The target is a 4-oxalocrotonate tautomerase domain-containing protein from Oceanospirillaceae.

Target sequence: MPFIHIKSLPFETAIDIQPVVEAITLDFAKGTDVAAEHVSATWEFFNAGHYAVAGKAPKYQPENSHPILVDLLAPDFHSKAHIEKMLSIVAESVSKRLGVSINNIFVNHRQAATGMVFDQGKVVRW

Starting nanobody binder, numbered sequentially along the chain: EVQLLESGGGEVQPGGSLRLSCAASGFDVSDYAISWYRQAPGKQREWVSIITYNGNINYAESVKGRFTISRDNAKNTLYLQMSSLRAEDTAVYYCARYTPKDSYGNYYEPNLYWGQGTLVTVKP

A model of the two together, with the target as the first chain:
Amino acid sequence: MPFIHIKSLPFETAIDIQPVVEAITLDFAKGTDVAAEHVSATWEFFNAGHYAVAGKAPKYQPENSHPILVDLLAPDFHSKAHIEKMLSIVAESVSKRLGVSINNIFVNHRQAATGMVFDQGKVVRW
Amino acid sequence: EVQLLESGGGEVQPGGSLRLSCAASGFDVSDYAISWYRQAPGKQREWVSIITYNGNINYAESVKGRFTISRDNAKNTLYLQMSSLRAEDTAVYYCARYTPKDSYGNYYEPNLYWGQGTLVTVKP
């Protein structure tokens, strides 16, 4: 961790997601000084019509009415300044790599507590 | 320079209470996650409680319901209110903050700024 999970409706113009998620992990690592080997990013498309805002559930990802949704999971030991930087860097990276307005990106940060993570064969404590 | 100074330790009977203080300097406690750890004689240091920069609080299972962490941002100080103390709570108590250089995103080898510790003794 950090673990970045990105969700959107399908794009009307096809986008190759593989290079996008690869670049997001590297942008995040560089911008936040987290070692790249610890950064994960995943992408998931909603089915067409399965994301509603204000009573509207379109088939394709709109430019400005339906934010791209990002979950950011990180350990609970980060400072305020580091978390604010993580939020900014992931939003900027998604915007740059997808070519979408930063105003249409929503990022929610969640903390993982010590002893609540299993990784590399063990329960991790910090 | 980052510094942490624990105080408030002492001798207490089983079932008693103590309040530990951790005075911080060189940083604002409101901007960082700060933890309490303890180390009993001959044992490894163990995590006790954390308050995150945005106020989320977690406790080790062994102290949950008995200990309360809090902070006073105006005094730049953390507190650990301990109640229903038991003989197994006897330890040196430390407050700690993660360093930015060695533990950035890497929880396998964390480095911490530590205080000097304050001794809590619960009589058998």

All structures here are predicted, and every effect on binding is judged by computation rather than measured.

The first design mutates Tyr53 to Trp and Asn56 to Arg in the binder's CDR2 loop. In the parent, here the starting nanobody, Tyr53 lies against target Ser79, Lys80 and Ile83, and Asn56 hydrogen-bonds to target Gln111. The design ranks lower and is dropped. It yields no reliable model of the complex, so its contacts are unknown. A long, charged arginine may be a poor substitute for a short amide, but the two effects cannot be separated.

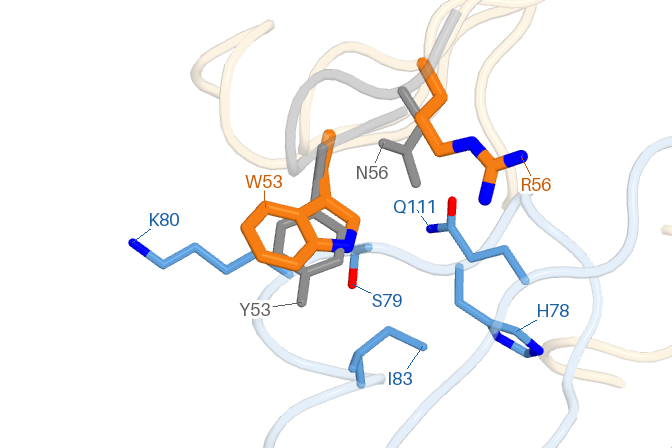
Tyr53 to Trp and Asn56 to Arg, with old side chains gray, new ones orange, and target residues, including Ser79, Lys80 and Gln111, blue. These views use one predicted model apiece and draw its polar contacts as dashes; a bond that most other predictions lack is treated as absent in the text.

The next design pairs Tyr53 to Trp with Ala33 to His, at a CDR1 position that touches target Phe77. It is predicted to weaken binding greatly, and again the binder cannot be placed with confidence. Histidine may be too bulky for the space that alanine fills.

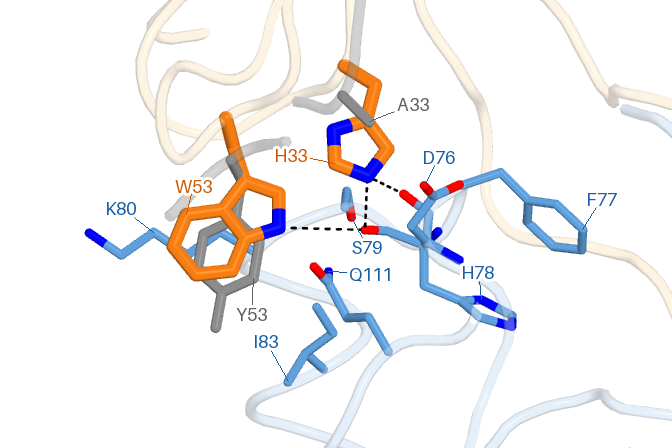
Tyr53 to Trp and Ala33 to His near target Phe77, Ser79 and Lys80.

Ile50 to Tyr and Asn58 to Phe put two aromatic rings into CDR2. Ile50 rests on target Asp76, while Asn58 only grazes target Asp76 and Ala113. This design underperforms in silico. Crowding around Asp76 is possible, but there is no dependable structure to confirm it.

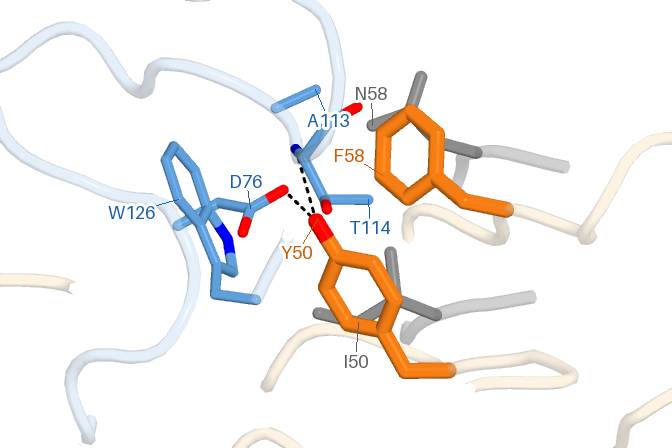
Ile50 to Tyr and Asn58 to Phe near target Asp76, Ala113 and Thr114.

Tyr53 to Trp is now combined with Tyr107 to Gly in CDR3. Tyr107 contacts target Met1, Pro75, Phe77, Val124 and Trp126 and hydrogen-bonds to target Asp119. The design outperforms the parent in silico, and both mutations are carried forward.

Trp53 stays against target Ser79 and Lys80 but does not contact Ile83. The backbones of binder Gly105 and Gly107 hydrogen-bond to target His38, and that of binder Asn106 to target Gln120. Binder Tyr104 leaves target Asp33 and His82 and reaches Phe77, while binder Tyr108 takes over the contacts with target Met1, Val124 and Trp126. Glycine's flexibility probably lets the loop rearrange so that neighboring tyrosines fill the vacated surface, although Trp53 may also contribute.

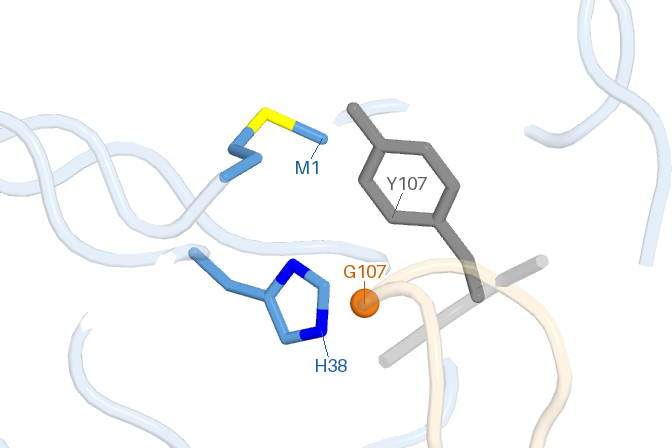
Tyr107 to Gly near target Met1 and His38, with the old binder superimposed on the new pose.

The new parent receives Asp31 to Glu and Tyr108 to Phe. Asp31 shares a backbone-to-backbone hydrogen bond with target Lys80. Tyr108 sits among target Met1, Val117, Asp119, Val124 and Trp126 and hydrogen-bonds to Asp119. The pair is predicted to be strongly deleterious and gives no trustworthy complex. Phenylalanine lacks the hydroxyl that can donate a hydrogen bond to a carboxylate, so loss of the link to Asp119 is a plausible cause.

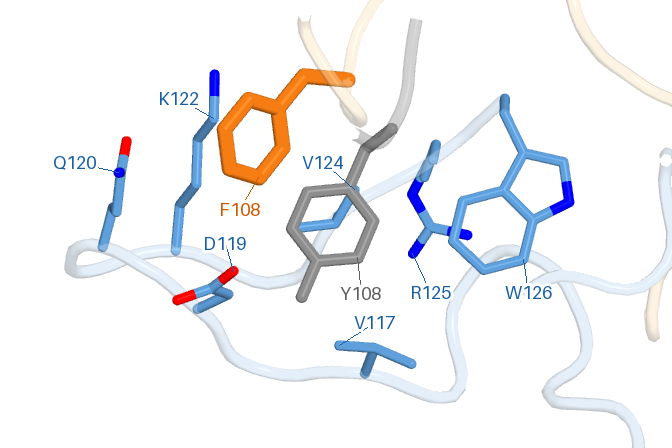
Tyr108 to Phe among target Val117, Asp119, Val124 and Trp126.

Another design mutates Tyr108 to Ile along with Tyr104 to Ser, replacing a ring that touches target Val34, Phe77 and His78. It ranks lower than the parent. Ser104 merely brushes target His38, and Ile108 contacts target Met1, Asp119 and Val124 without the hydrogen bond. Binder Trp47 replaces Tyr37 in bonding to the backbone of target Trp126, and binder Asn54 loses its bond to target Gln111. The smaller side chains seem unable to cover the surface that the tyrosines did.

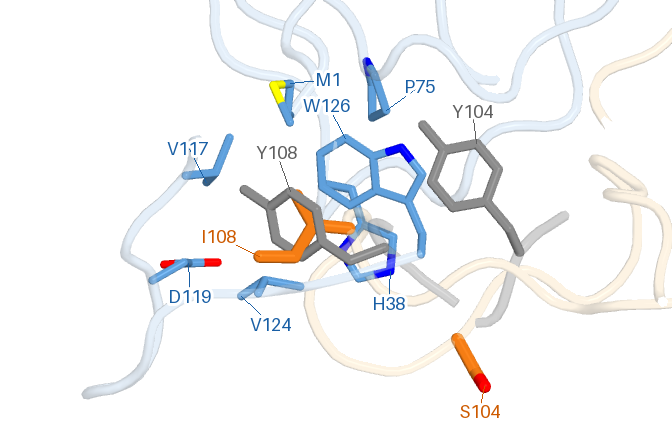
Tyr108 to Ile and Tyr104 to Ser with target Met1, His38, Asp119 and Val124.

Asn56 to Tyr and Asp102 to Asn alter, respectively, a hydrogen-bond partner of target Gln111 and a residue in marginal contact with target Asp33. Together they are predicted to diminish binding sharply. No reliable pose emerges, but the result fits the idea that position 56 needs a compact polar side chain.

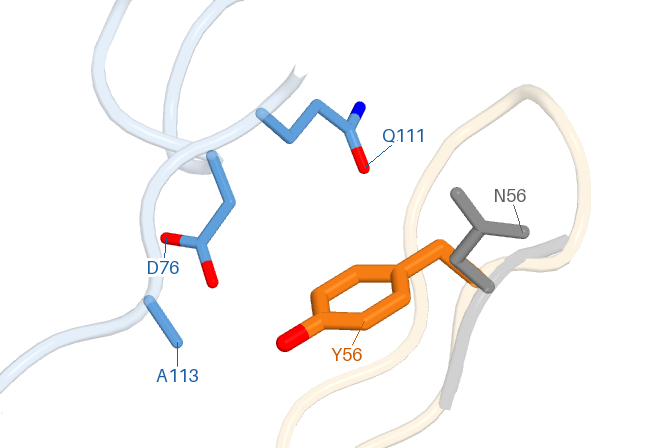
Asn56 to Tyr near target Asp76, Gln111 and Ala113, with the variant superimposed on the parent's pose.

Tyr98 to Pro and Asp102 to Pro place two prolines in CDR3, where Tyr98 leans on target Phe77 and Asp102 skims target Asp33. The design ranks far lower. Pro98 still touches Phe77, Pro102 reaches target His78 and His82, and binder Lys101 and Tyr104 gain contacts. However, binder Asn106 loses its backbone bond to target Gln120, and binder Thr52 leaves target Gln111. These exchanges hardly explain so large a drop. Proline restricts the backbone and may strain the loop.

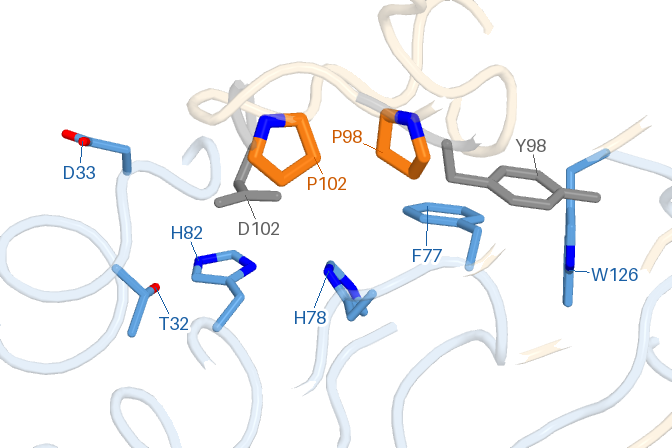
Asp102 to Pro and Tyr98 to Pro with target Asp33, Phe77, His78 and His82.

Asp31 to Glu is tried again, this time with Glu109 to Gln. Asp31 has its backbone bond to target Lys80, and Glu109 has no consistent contact with the target. The design is predicted to strengthen binding and becomes the parent.

Glu31 keeps the backbone bond and also lies against Lys80, a suitable neighbor for a longer acidic side chain. Gln109 hydrogen-bonds to the backbone of target Arg125, perhaps because an amide can donate a hydrogen bond where a carboxylate cannot. Binder Pro100 gains contact with target Phe77 and His78, and binder Ser103 with Phe77, though the bond from binder Asn106 to target Gln120 is lost. Neither mutation can be credited alone, but the tolerance of Glu31 here points to Phe108 as the likelier problem in the earlier pairing.

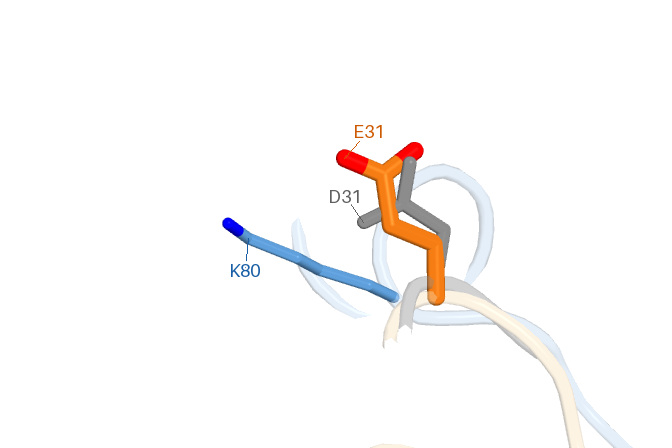
Asp31 to Glu beside target Lys80.

On this parent, Asn56 to Arg is paired with Lys101 to Ser. Asn56 still bonds to target Gln111, and Lys101 lightly touches target Asp33. The design underperforms in silico. Arg56 makes only glancing contact with Gln111, as does Ser101 with target Thr32, Asp33 and His82. Binder Tyr98 separates from target Trp126, and binder Pro100 from target Phe77 and His78. The missing hydrogen bond and looser CDR3 packing may both matter.

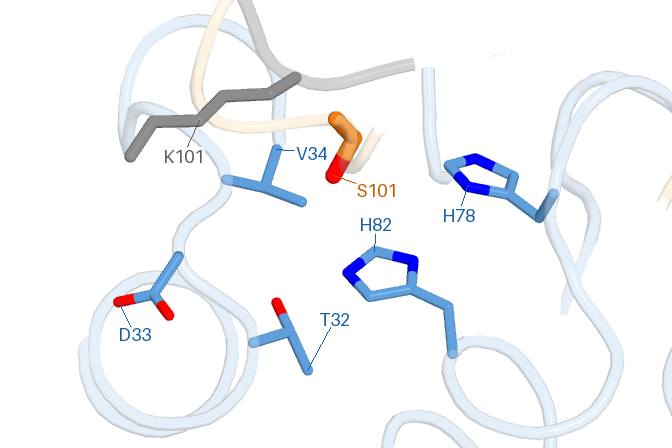
Lys101 to Ser near target Thr32, Asp33 and His82.

Lys101 to Ser next accompanies Tyr104 to Ser. In the current parent, Tyr104 nestles among target Met1, Pro2, Val34, His38, Pro75, Phe77 and His78, hydrogen-bonding to His78 and, through its backbone, to target Gln120. The combination is predicted to be deleterious. Neither serine holds a lasting contact with the target, and binder Pro100 and Ser103 come away from Phe77. Emptying the site that the tyrosine filled is the likely cost.

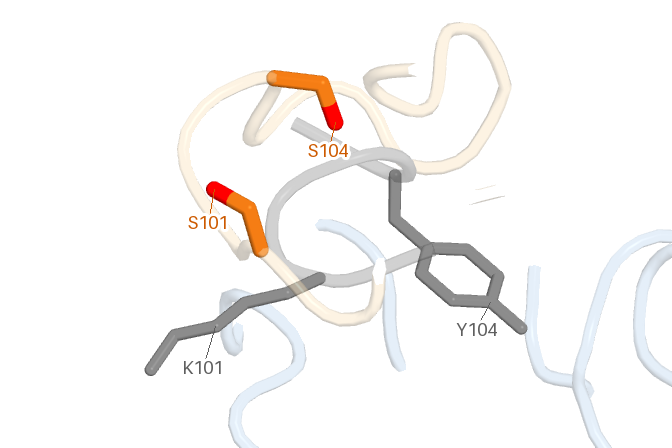
Tyr104 to Ser and Lys101 to Ser, with the old binder superimposed on the new pose.

Asn54 to Gln and Ser103 to Gln lengthen two polar side chains. Asn54 hydrogen-bonds to target Gln111, and Ser103 touches target Phe77. The design ranks lower. Both glutamines preserve those interactions, while binder Tyr98 gains a bond to the backbone of target Trp126 and binder Thr52 loses contact with Gln111. The contacts offer no clear explanation.

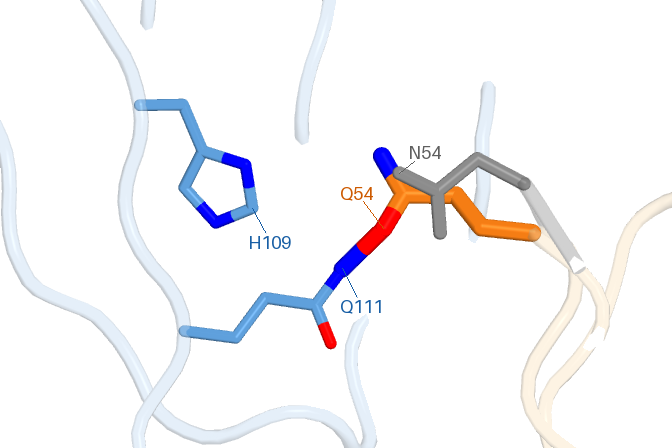
Asn54 to Gln beside target His109 and Gln111.

The next design combines Lys101 to Ala, at the edge of target Asp33, with Tyr108 to Leu. Tyr108 now contacts target Met1, Pro75, Asp119, Val124 and Trp126, with hydrogen bonds to Asp119 and the Met1 backbone. The mutations are predicted to weaken binding markedly. Ala101 remains peripheral, but Leu108 lies against target Glu37 and His38 instead, and the whole binder shifts. Its Trp47 gains contact with target Arg125 and Trp126 as its Glu31 loses target Lys80. Leucine, with neither ring nor hydroxyl, probably cannot anchor the loop as tyrosine does.

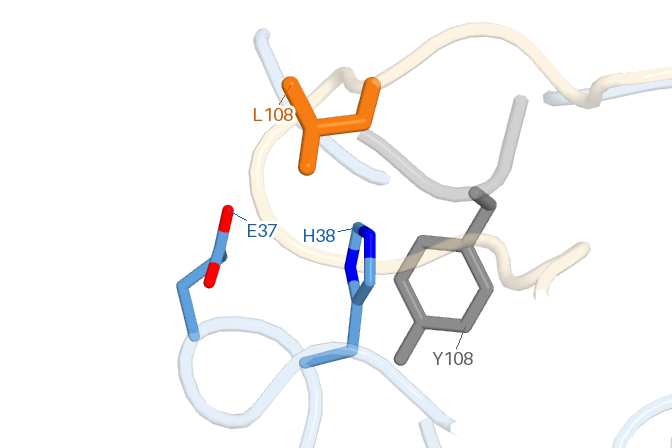
Tyr108 to Leu near target Glu37 and His38, with the old binder superimposed on the new pose.

Tyr98 to Pro and Tyr104 to Ser are then made together. Tyr98 rests on target Phe77 and Trp126, and Tyr104 fills the site around target Val34 and His78. This design underperforms by a wide margin in silico. Pro98 retains only Phe77, and Ser104 finds no stable partner. The binder moves, gaining contact with Trp126 through its Trp47 while its Thr52 and Asn56 lose their interactions with target Gln111. Removing both rings likely leaves CDR3 too little grip to hold its position.

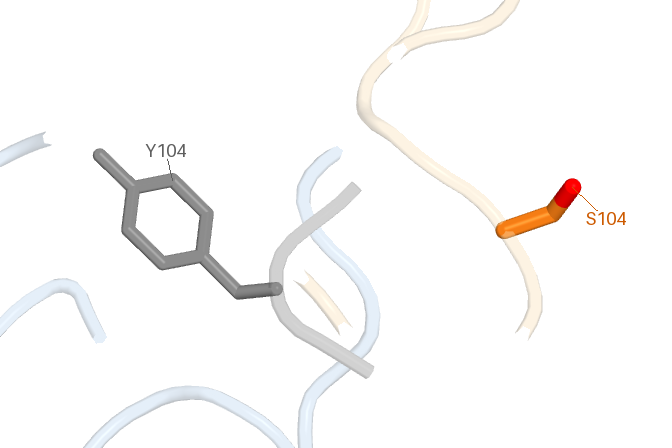
Tyr104 to Ser, with the old binder superimposed on the new pose.

Tyr32 to Arg changes a CDR1 residue lying on target Ser79, and Tyr104 to Leu puts an aliphatic side chain in place of the ring beside target His78. The pair is predicted to be highly deleterious. Arg32 keeps the Ser79 contact, but Leu104 does not engage the target consistently. Binder Ser103 also leaves target Phe77, and binder Gln109 loses its bond to target Arg125. Hydrophobicity alone appears insufficient at position 104, although Arg32 may share the blame.

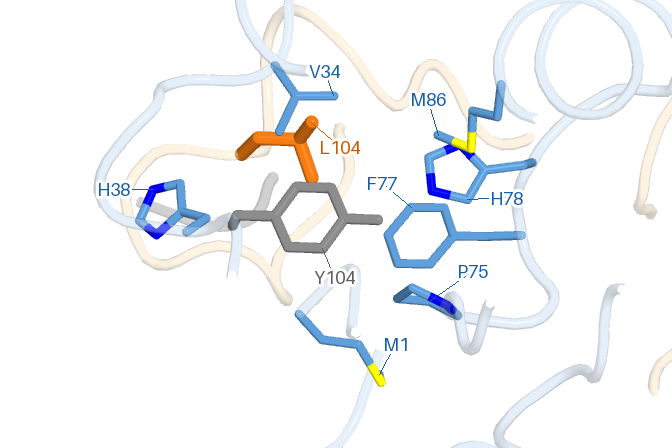
Tyr104 to Leu with target Met1, Val34, His38, Phe77 and His78.

Asn56 to Leu and Tyr104 to Trp replace hydrogen-bond partners of target Gln111 and His78, respectively. The design ranks far lower than the parent. Leu56 scarcely reaches Gln111. Trp104 contacts target Pro2, Val34, His78 and Met86 but makes none of the tyrosine's hydrogen bonds, and binder Pro100 loses target Phe77 and His78. The larger ring seems to fit the site differently, and the lost polar interactions at both positions probably add up.

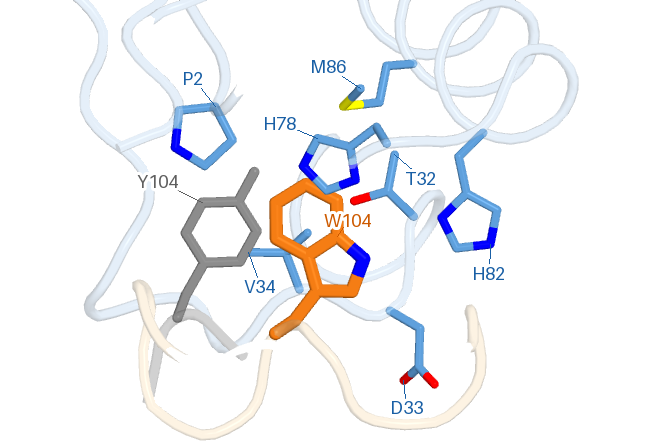
Tyr104 to Trp near target Pro2, Val34, His78 and Met86, with the old binder superimposed on the new pose.

The best design overall carries Asp31 to Glu, Tyr53 to Trp, Tyr107 to Gly and Glu109 to Gln. It ranks far higher than the starting nanobody, and its interface is predicted with moderate confidence.

Final sequence: EVQLLESGGGEVQPGGSLRLSCAASGFDVSEYAISWYRQAPGKQREWVSIITWNGNINYAESVKGRFTISRDNAKNTLYLQMSSLRAEDTAVYYCARYTPKDSYGNGYQPNLYWGQGTLVTVKP

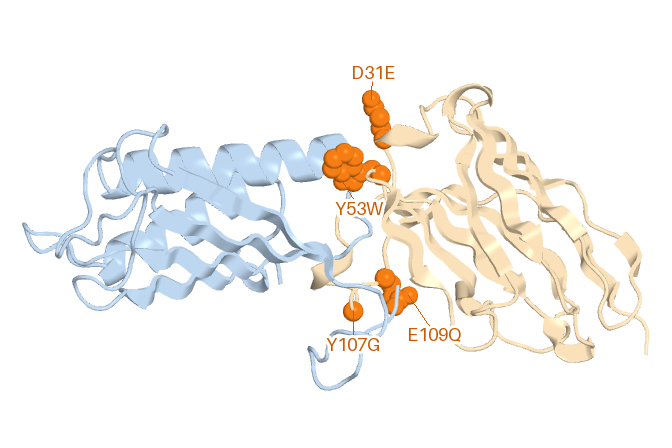
The final complex, with the target pale blue, the binder pale orange and the side chains that differ from the start as orange spheres.

Against this target, the predictions favor a CDR3 anchored by tyrosines that use both ring and hydroxyl. Binder Tyr104 fills the site bordered by target Val34, His38 and Phe77 and bonds to His78, while binder Tyr108 covers target Met1, Val124 and Trp126 and bonds to Asp119. The favored loop also has a flexible glycine at 107, whose backbone meets target His38, and a neutral amide at 109, which reaches the backbone of target Arg125. Binder Ala33, Tyr98, Pro100, Ser103 and Pro110 surround target Phe77.

Outside CDR3, the predictions favor short amides at binder positions 54 and 56, facing target Gln111, with Glu31 and Trp53 against target Lys80. They disfavor designs that replace either anchoring tyrosine, put prolines at 98 and 102, or add bulk at 33, 50, 56 or 58. Because every mutation is made as one of a pair, these preferences at single positions remain inferences, best supported at 56, 104 and 108, where several different replacements all appear in lower-ranking designs.